# Nanobody mutations at a mixed polar and nonpolar site on an IS110-like transposase domain

A binder at this site must cover exposed nonpolar side chains while accommodating the charged and polar loops beside them, since burying a polar group without a partner is costly. The target is a transposase IS110-like N-terminal domain-containing protein from Actinomycetes, possibly a single domain of it, and the binder is a nanobody. Every structure and every effect on binding described here comes from computation rather than experiment.

Target sequence: MRLPLGIDVACRASHRATCTDATGEIHFSGRRFTTIPTDLERLWGSLPTTDAVVVIMEPTRNAWVPLAAWFQCHGAKVVLAPPEQSADLRDYYSKHAKNDRLDSRVLARLPLLHPERLRELSD

Starting nanobody: QVQLQESGGGLVQAGGSLRLSCAASGSISGINRMGWYRQAPGKQREFVAISYNEIRLYAGSVKGRFTISRDNAKNTVYLQMNSLEPEDTAVYYCNVYQGDDQYWGQGTQVTVSA

Backbone model:
Amino acid sequence: MRLPLGIDVACRASHRATCTDATGEIHFSGRRFTTIPTDLERLWGSLPTTDAVVVIMEPTRNAWVPLAAWFQCHGAKVVLAPPEQSADLRDYYSKHAKNDRLDSRVLARLPLLHPERLRELSD
Amino acid sequence: QVQLQESGGGLVQAGGSLRLSCAASGSISGINRMGWYRQAPGKQREFVAISYNEIRLYAGSVKGRFTISRDNAKNTVYLQMNSLEPEDTAVYYCNVYQGDDQYWGQGTQVTVSA
């Protein structure tokens, strides 16, 4: 059973993380962090478990790349929700959310709700 | 302002190998990410591999078959494609980031016959 960690990657601001259980129930939501090592270690250490973490993010621009590498180095499975393959999801969830992009809560739930839209990074 | 030239595509039988190259020219200062995407007929473009500074990332679908490498002196990225399968048939596009600006090559066709 994998622990979902949805990450809303920001360009010039703090990223946001949401962690759910396997049924989609929130452990924490919208937690802020940056790409500095102490922030990443703090986030990682706050997870209920690290044995089977799956990290979900949209691969927009550059900022996701060092995050993906960091989480892979720590044993997480990293999966991507490509914007081109998720355009209809953004349309659907924007009707039920306050903005037009996938936030960390939606991302954390994608493995449960729309696993076919995800693309794994190689271990 | 950045121009990209791909080469190395072609027709190959399943199990074969190809090496793609993409050379960046023009205003190339500050390029820190070079990579490859591909688009098969009737499908959306998909991520294949990225070289970002010392980081190398790959799509799961190319597990251990493809290797990205980079010659920084020539601002050229390579994609070594081994054990090719018919499902690898696509137009392969070079993609480069200079800060947040991205640039795309014209694409090079790779066709893998059964």
């Amino acid at each position: 059973m994998r622990l979902p960690l949805g990450i809303d990657v920001a360009c010039r601001a703090s990223h946001r993380a949401t962690c759910t259980d396997a049924t989609g129930e929130i452990h924490f939501s919208g937690r802020r962090f940056t790409t500095i090592p102490t922030d990443l270690e703090r986030l990682w250490g706050s997870l209920p478990t690290t044995d089977a973490v799956v990290v979900i993010m949209e691969p927009t621009r550059n900022a996701w790349v060092p995050l993906a590498a960091w989480f892979q180095c720590h044993g997480a499975k990293v999966v991507l929700a490509p914007p081109e393959q998720s355009a209809d999801l953004r349309d659907y969830y924007s009707k039920h959310a306050k903005n037009d992009r996938l936030d960390s809560r939606v991302l954390a739930r994608l493995p449960l709700l729309h696993p076919e839209r995800l693309r794994e990074l190689s271990d | 302002q950045v121009q990209l030239q791909e080469s190395g595509g072609g027709l190959v039988q399943a199990g074969g190998s190809l090496r793609l190259s993409c050379a960046a020219s023009g205003s190339i200062s500050g390029i820190n990410r070079m990579g490859w995407y591909r688009q098969a007929p009737g499908k959306q473009r998909e991520f294949v591999a990225i070289s970002y500074n010392e980081i190398r990332l790959y799509a799961g679908s190319v597990k251990g078959r493809f290797t990205i490498s980079r010659d920084n002196a020539k601002n050229t990225v390579y994609l070594q494609m081994n054990s090719l399968e018919p499902e690898d048939t696509a137009v392969y596009y070079c993609n480069v980031y200079q800060g947040d600006d991205q640039y795309w090559g014209q694409g090079t066709q790779v066709t893998v016959s059964a």

Numbering is sequential along each chain and follows no antibody scheme. Initially, the binder's CDR2 residues I50, Y52, I55 and L57 cover a target helix around W64 and V65, while binder R33 and Y97 meet the adjoining R61 and N62. Each variant is compared with the baseline, the best design up to that point.

## D100P

D100P ranks lower than the starting design. This CDR3 aspartate only grazes target C11, and the variant has no reliable pose. Proline may restrict the loop's backbone unfavorably.

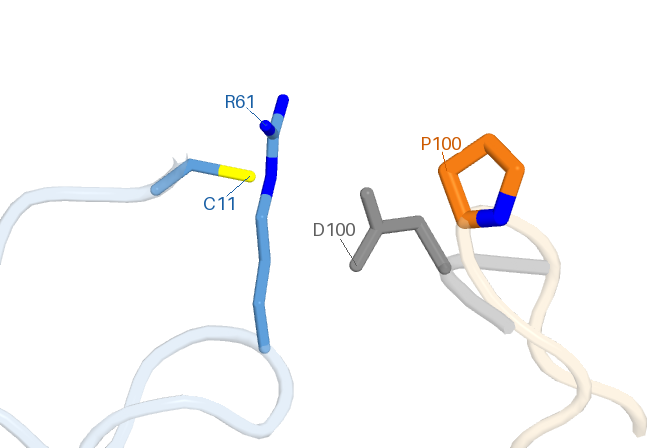
D100P overlaid on the earlier pose near target C11 and R61, with the old side chain gray, the new one orange and target residues blue. These views use one predicted model apiece and draw its polar contacts as dashes; the text goes by what most predictions agree on, which may be fewer bonds.

## R33K and L57Y

R33K with L57Y is predicted to be deleterious. In CDR1, binder R33 hydrogen-bonds to target N62 and the R61 backbone and touches V65, while binder L57 lies against target W64 and V65. Lysine offers fewer hydrogen-bonding options and tyrosine needs more room, but the variant's placement is uncertain and either could be responsible.

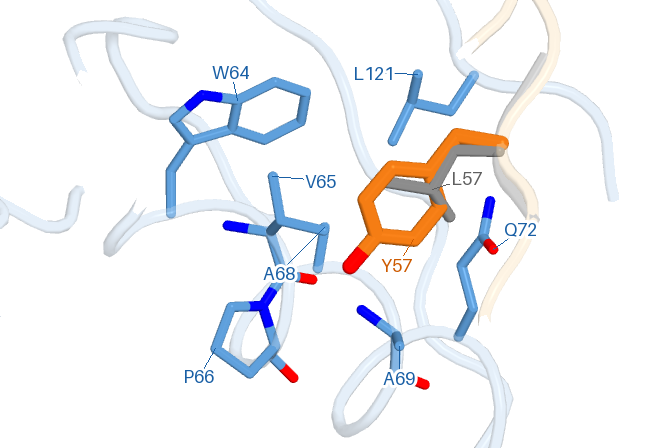
L57Y overlaid on the earlier pose with target W64, V65, A68 and L121.

## Q102E

Q102E ranks higher and becomes the baseline. Neither side chain makes a lasting target contact from this CDR3 position, so contacts do not explain the gain. Added negative charge might suit the site's arginines.

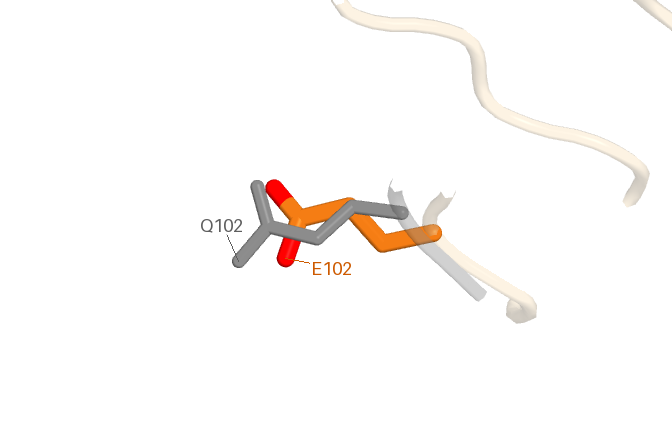
Q102E, with no target residue close enough to be drawn.

## Y97H and D100W

Together, Y97H and D100W are predicted to be very harmful. In CDR3, Y97 rests on target R61 and N62, and D100 brushes target R12. The pair shrinks one ring and replaces an acid with a bulky indole near arginines, but without a dependable pose the cause is unresolved.

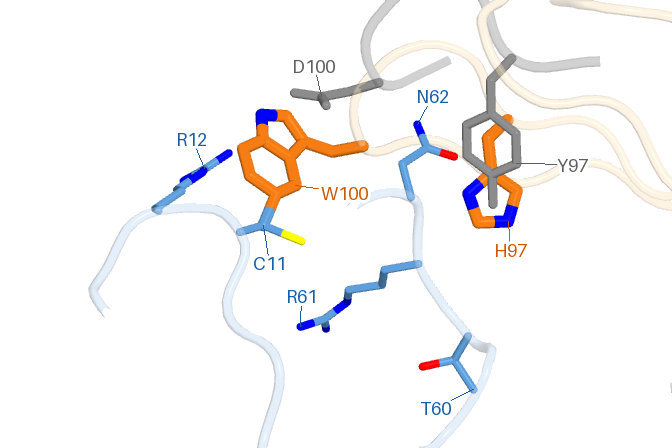
Y97H and D100W with target C11, R12, T60, R61 and N62.

## Y58F

Y58F is predicted to be beneficial and is carried forward. This CDR2 residue keeps its backbone-to-backbone hydrogen bond with target S122, and binder framework Q44 gains contact with target Q85. The hydroxyl appears dispensable, although why removing it helps is unclear.

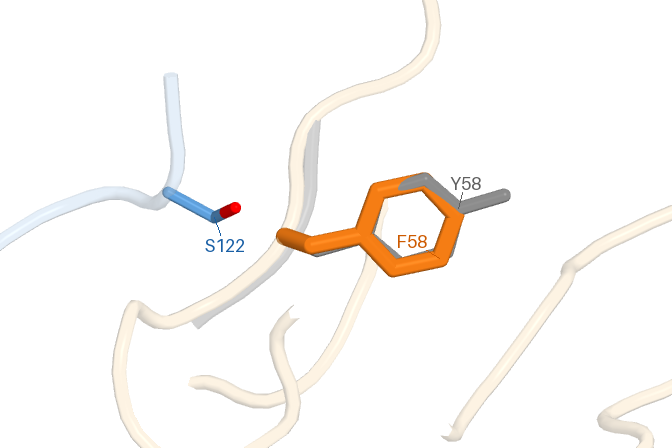
Y58F beside target S122.

## Y52S

Y52S ranks far lower. The binder's tyrosine covers target N62 and V65, and with serine no pose is well defined. Losing the ring plausibly leaves a gap that the surrounding side chains, as they stand, cannot close.

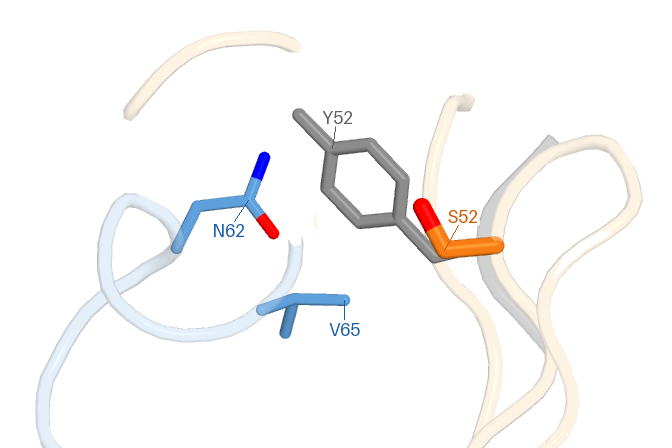
Y52S with target N62 and V65.

## Y52L and Y97A

The combination of Y52L and Y97A ranks lower. Binder L52 keeps contact with target V65 but not N62, and A97 loses target R61 and scarcely reaches N62. The binder's hydrogen bond to N62 shifts from R33 to N32, and framework F47 gains target W64 and L80. These additions apparently fail to offset the losses.

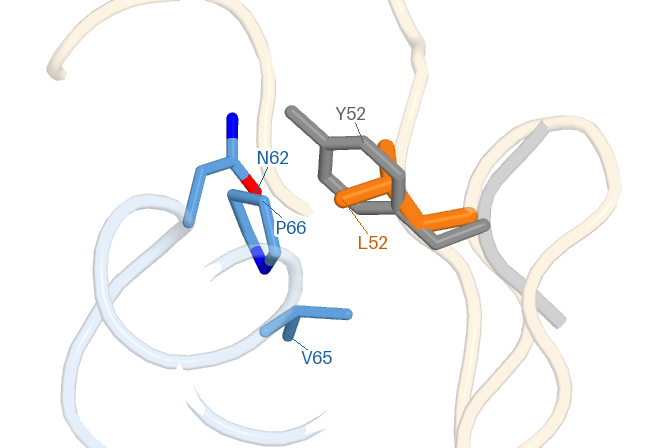
Y52L with target N62, V65 and P66.

## F58N and G99L

F58N with G99L is predicted to be harmful. Binder N58 keeps the backbone pairing with target S122 and gains further hydrogen bonding to it, while CDR3 position 99 retains its backbone bond to target N62. The contacts do not account for the decline; losing the ring or the glycine's flexibility may matter.

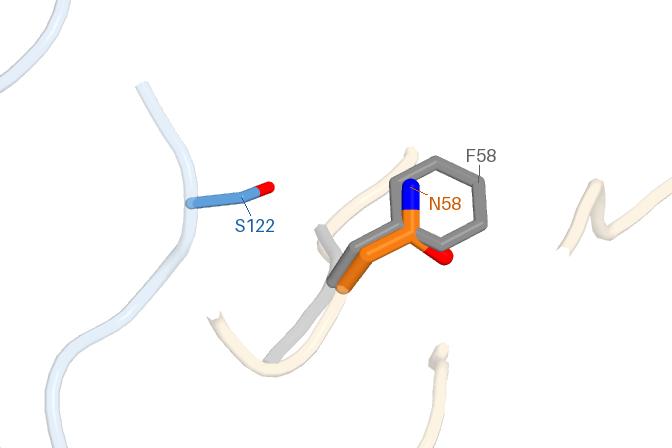
F58N beside target S122.

## R33G and Y52S

R33G with Y52S ranks higher, and both mutations enter the baseline. Binder G33 gives up the arginine's hydrogen bonds to target R61 and N62, and S52 only skims N62 and V65. Meanwhile, binder F47 gains packing against target W64 and L80.

Because Y52S alone is predicted to be strongly deleterious, its effect depends on position 33. Removing both large side chains may let the nanobody settle differently against the nonpolar surface. R33G is not tested alone.

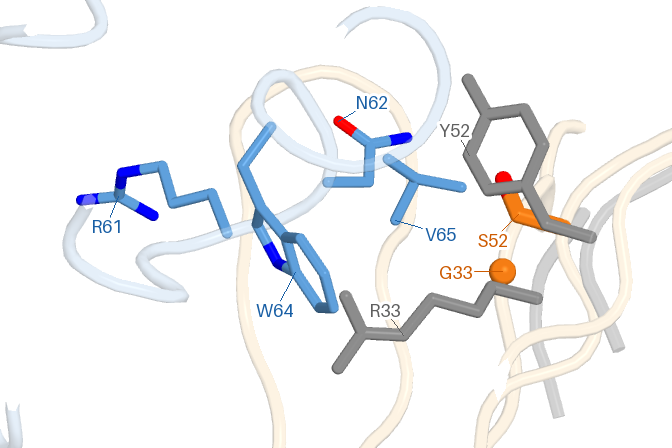
R33G and Y52S with target R61, N62, W64 and V65.

## I55E and F58I

A large drop in rank follows I55E with F58I, and no credible pose emerges. Binder I55 covers target V65, P66 and A69, a nonpolar patch likely to suit a carboxylate poorly. F58I also introduces a β-branched side chain where the backbone pairs with target S122, so the loss cannot be assigned to either.

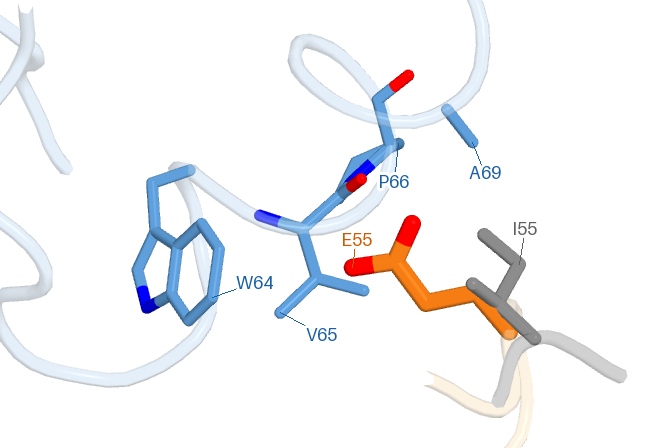
I55E overlaid on the earlier pose with target W64, V65, P66 and A69.

## S52V and A59G

S52V with A59G is predicted to be strongly deleterious. Both CDR2 positions make only light contact beforehand, S52 with target N62 and V65 and A59 with target E120, L121 and S122. The variant's pose is unreliable. Valine may crowd the helix, or glycine may loosen the binder's backbone.

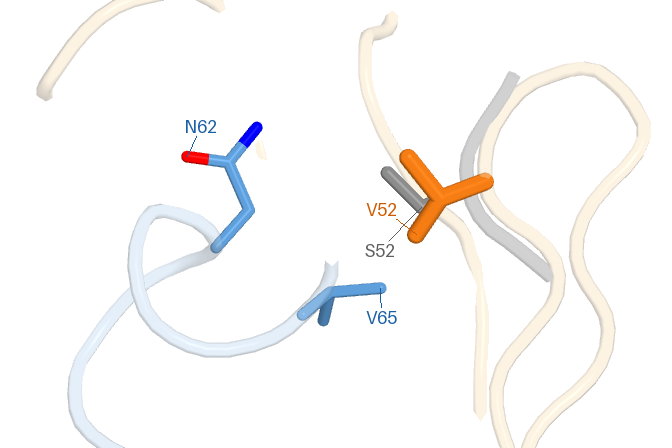
S52V overlaid on the earlier pose with target N62 and V65.

## L57V and D101E

L57V with D101E ranks far lower. Binder V57 keeps target W64 but exchanges V65 for L121, and binder Q44 gains a hydrogen bond to the target's E84 backbone. CDR3 position 101 has no persistent contact in either form, so poorer coverage of the helix is the likelier, though unproven, cause.

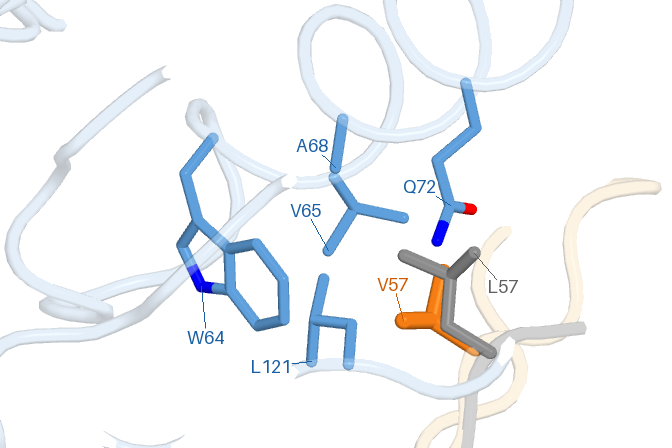
L57V with target W64, V65, A68, Q72 and L121.

## L57N and E102P

Pairing L57N with E102P is predicted to be very harmful, and the binder has no well-defined placement. Asparagine puts a polar amide where leucine covers target W64 and V65. Proline removes an acid that lightly touches target R61 and constrains CDR3. Both could contribute.

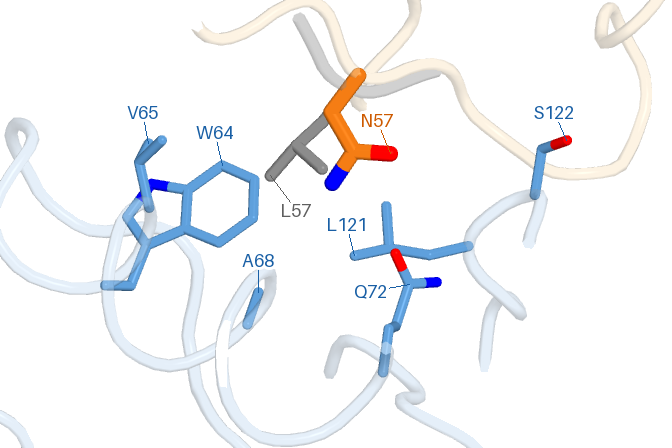
L57N overlaid on the earlier pose with target W64, V65, A68 and L121.

## Y97S and Q98E

Y97S with Q98E is predicted to be helpful and forms the next baseline. Binder S97 still touches target R61 but loses the tyrosine's N62 contact and its hydrogen bond to the R61 backbone. Binder E102 now bonds to that backbone, and L57 extends its packing to target L121. Position 98 makes no stable contact before or after. The smaller serine may let CDR3 approach differently, and the added acid may help electrostatically, but their effects are not separated.

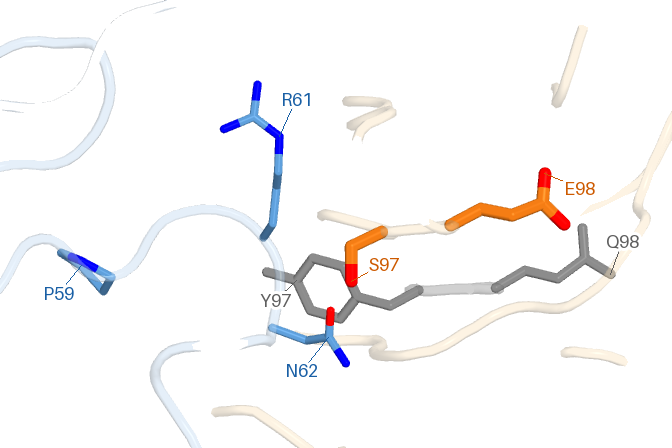
Y97S and Q98E with target P59, R61 and N62.

## I50L

I50L ranks far lower, with no trustworthy pose. Binder I50 sits on target W64 and V65. Leucine has the same size and similar hydrophobicity, which suggests that the isoleucine's branching matters to the fit.

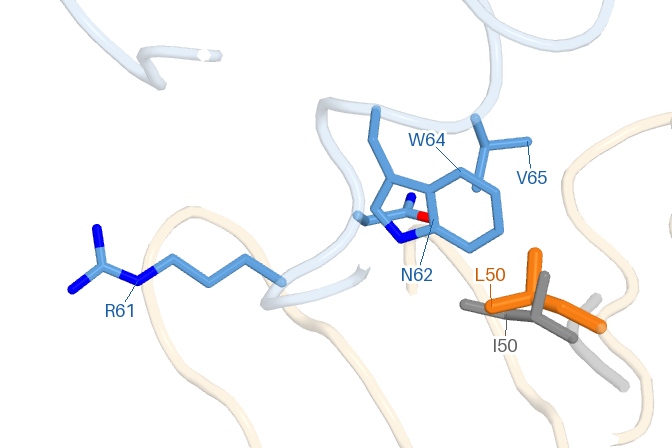
I50L with target R61, N62, W64 and V65.

## S52A and A59L

S52A with A59L is predicted to be neutral, and the baseline is unchanged. Binder A52 keeps target V65 but loses the serine's hydrogen bond to N62, which binder S97 now supplies. Binder L59 trades light contact with target E120 and S122 for packing on R119, which binder E46 also meets, while L57 loses target L121. Gains and losses may roughly cancel.

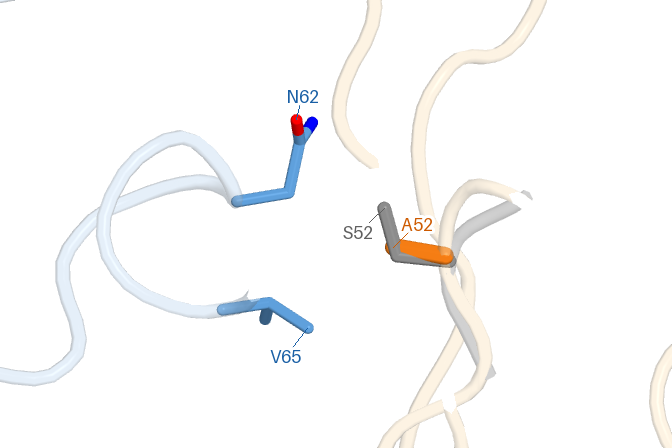
S52A with target N62 and V65.

## Final design

The best design carries R33G, Y52S, Y58F, Y97S, Q98E and Q102E. It ranks far higher than the start, and its interface is modelled with confidence.

Final nanobody: QVQLQESGGGLVQAGGSLRLSCAASGSISGINGMGWYRQAPGKQREFVAISSNEIRLFAGSVKGRFTISRDNAKNTVYLQMNSLEPEDTAVYYCNVSEGDDEYWGQGTQVTVSA

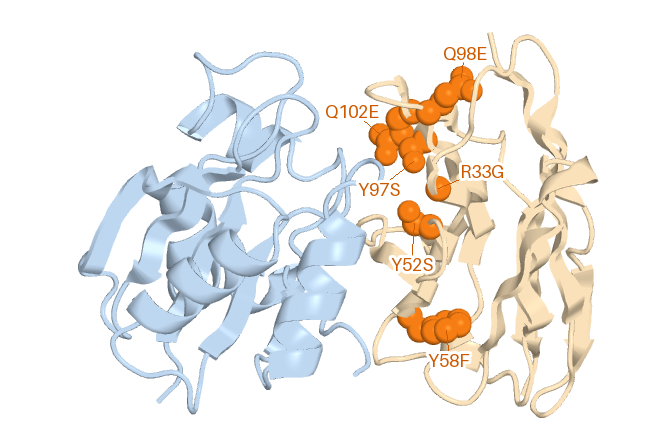
The final complex, with the target pale blue, the binder pale orange and side chains that differ from the start as orange spheres.

## What the target wants from a binder

The predictions favor a closely fitted nonpolar center. Binder I50, I55 and L57 cover the target helix from W64 to A69, and framework F47 meets target P59, W64, L80 and L121. Isoleucine is preferred to leucine at 50. Every replacement at 55 or 57 ranks lower, although each accompanies another mutation.

Beside target R61 and N62, small residues are favored in combination: glycine at binder position 33 with serine at 52, and serine at 97 alongside E98. Binder F58 and G60 pair through their backbones with target S122 and E120, and phenylalanine is the best side chain tried at 58.

The rim suits complementary charge. Binder D100, E46 and K63 form modelled salt bridges with target R12, R119 and D123, respectively, and binder E102 bonds to the target's R61 backbone. The predictions argue against polar groups on the nonpolar helix face, proline at the CDR3 positions tried, and shrinking position 52 while R33 remains.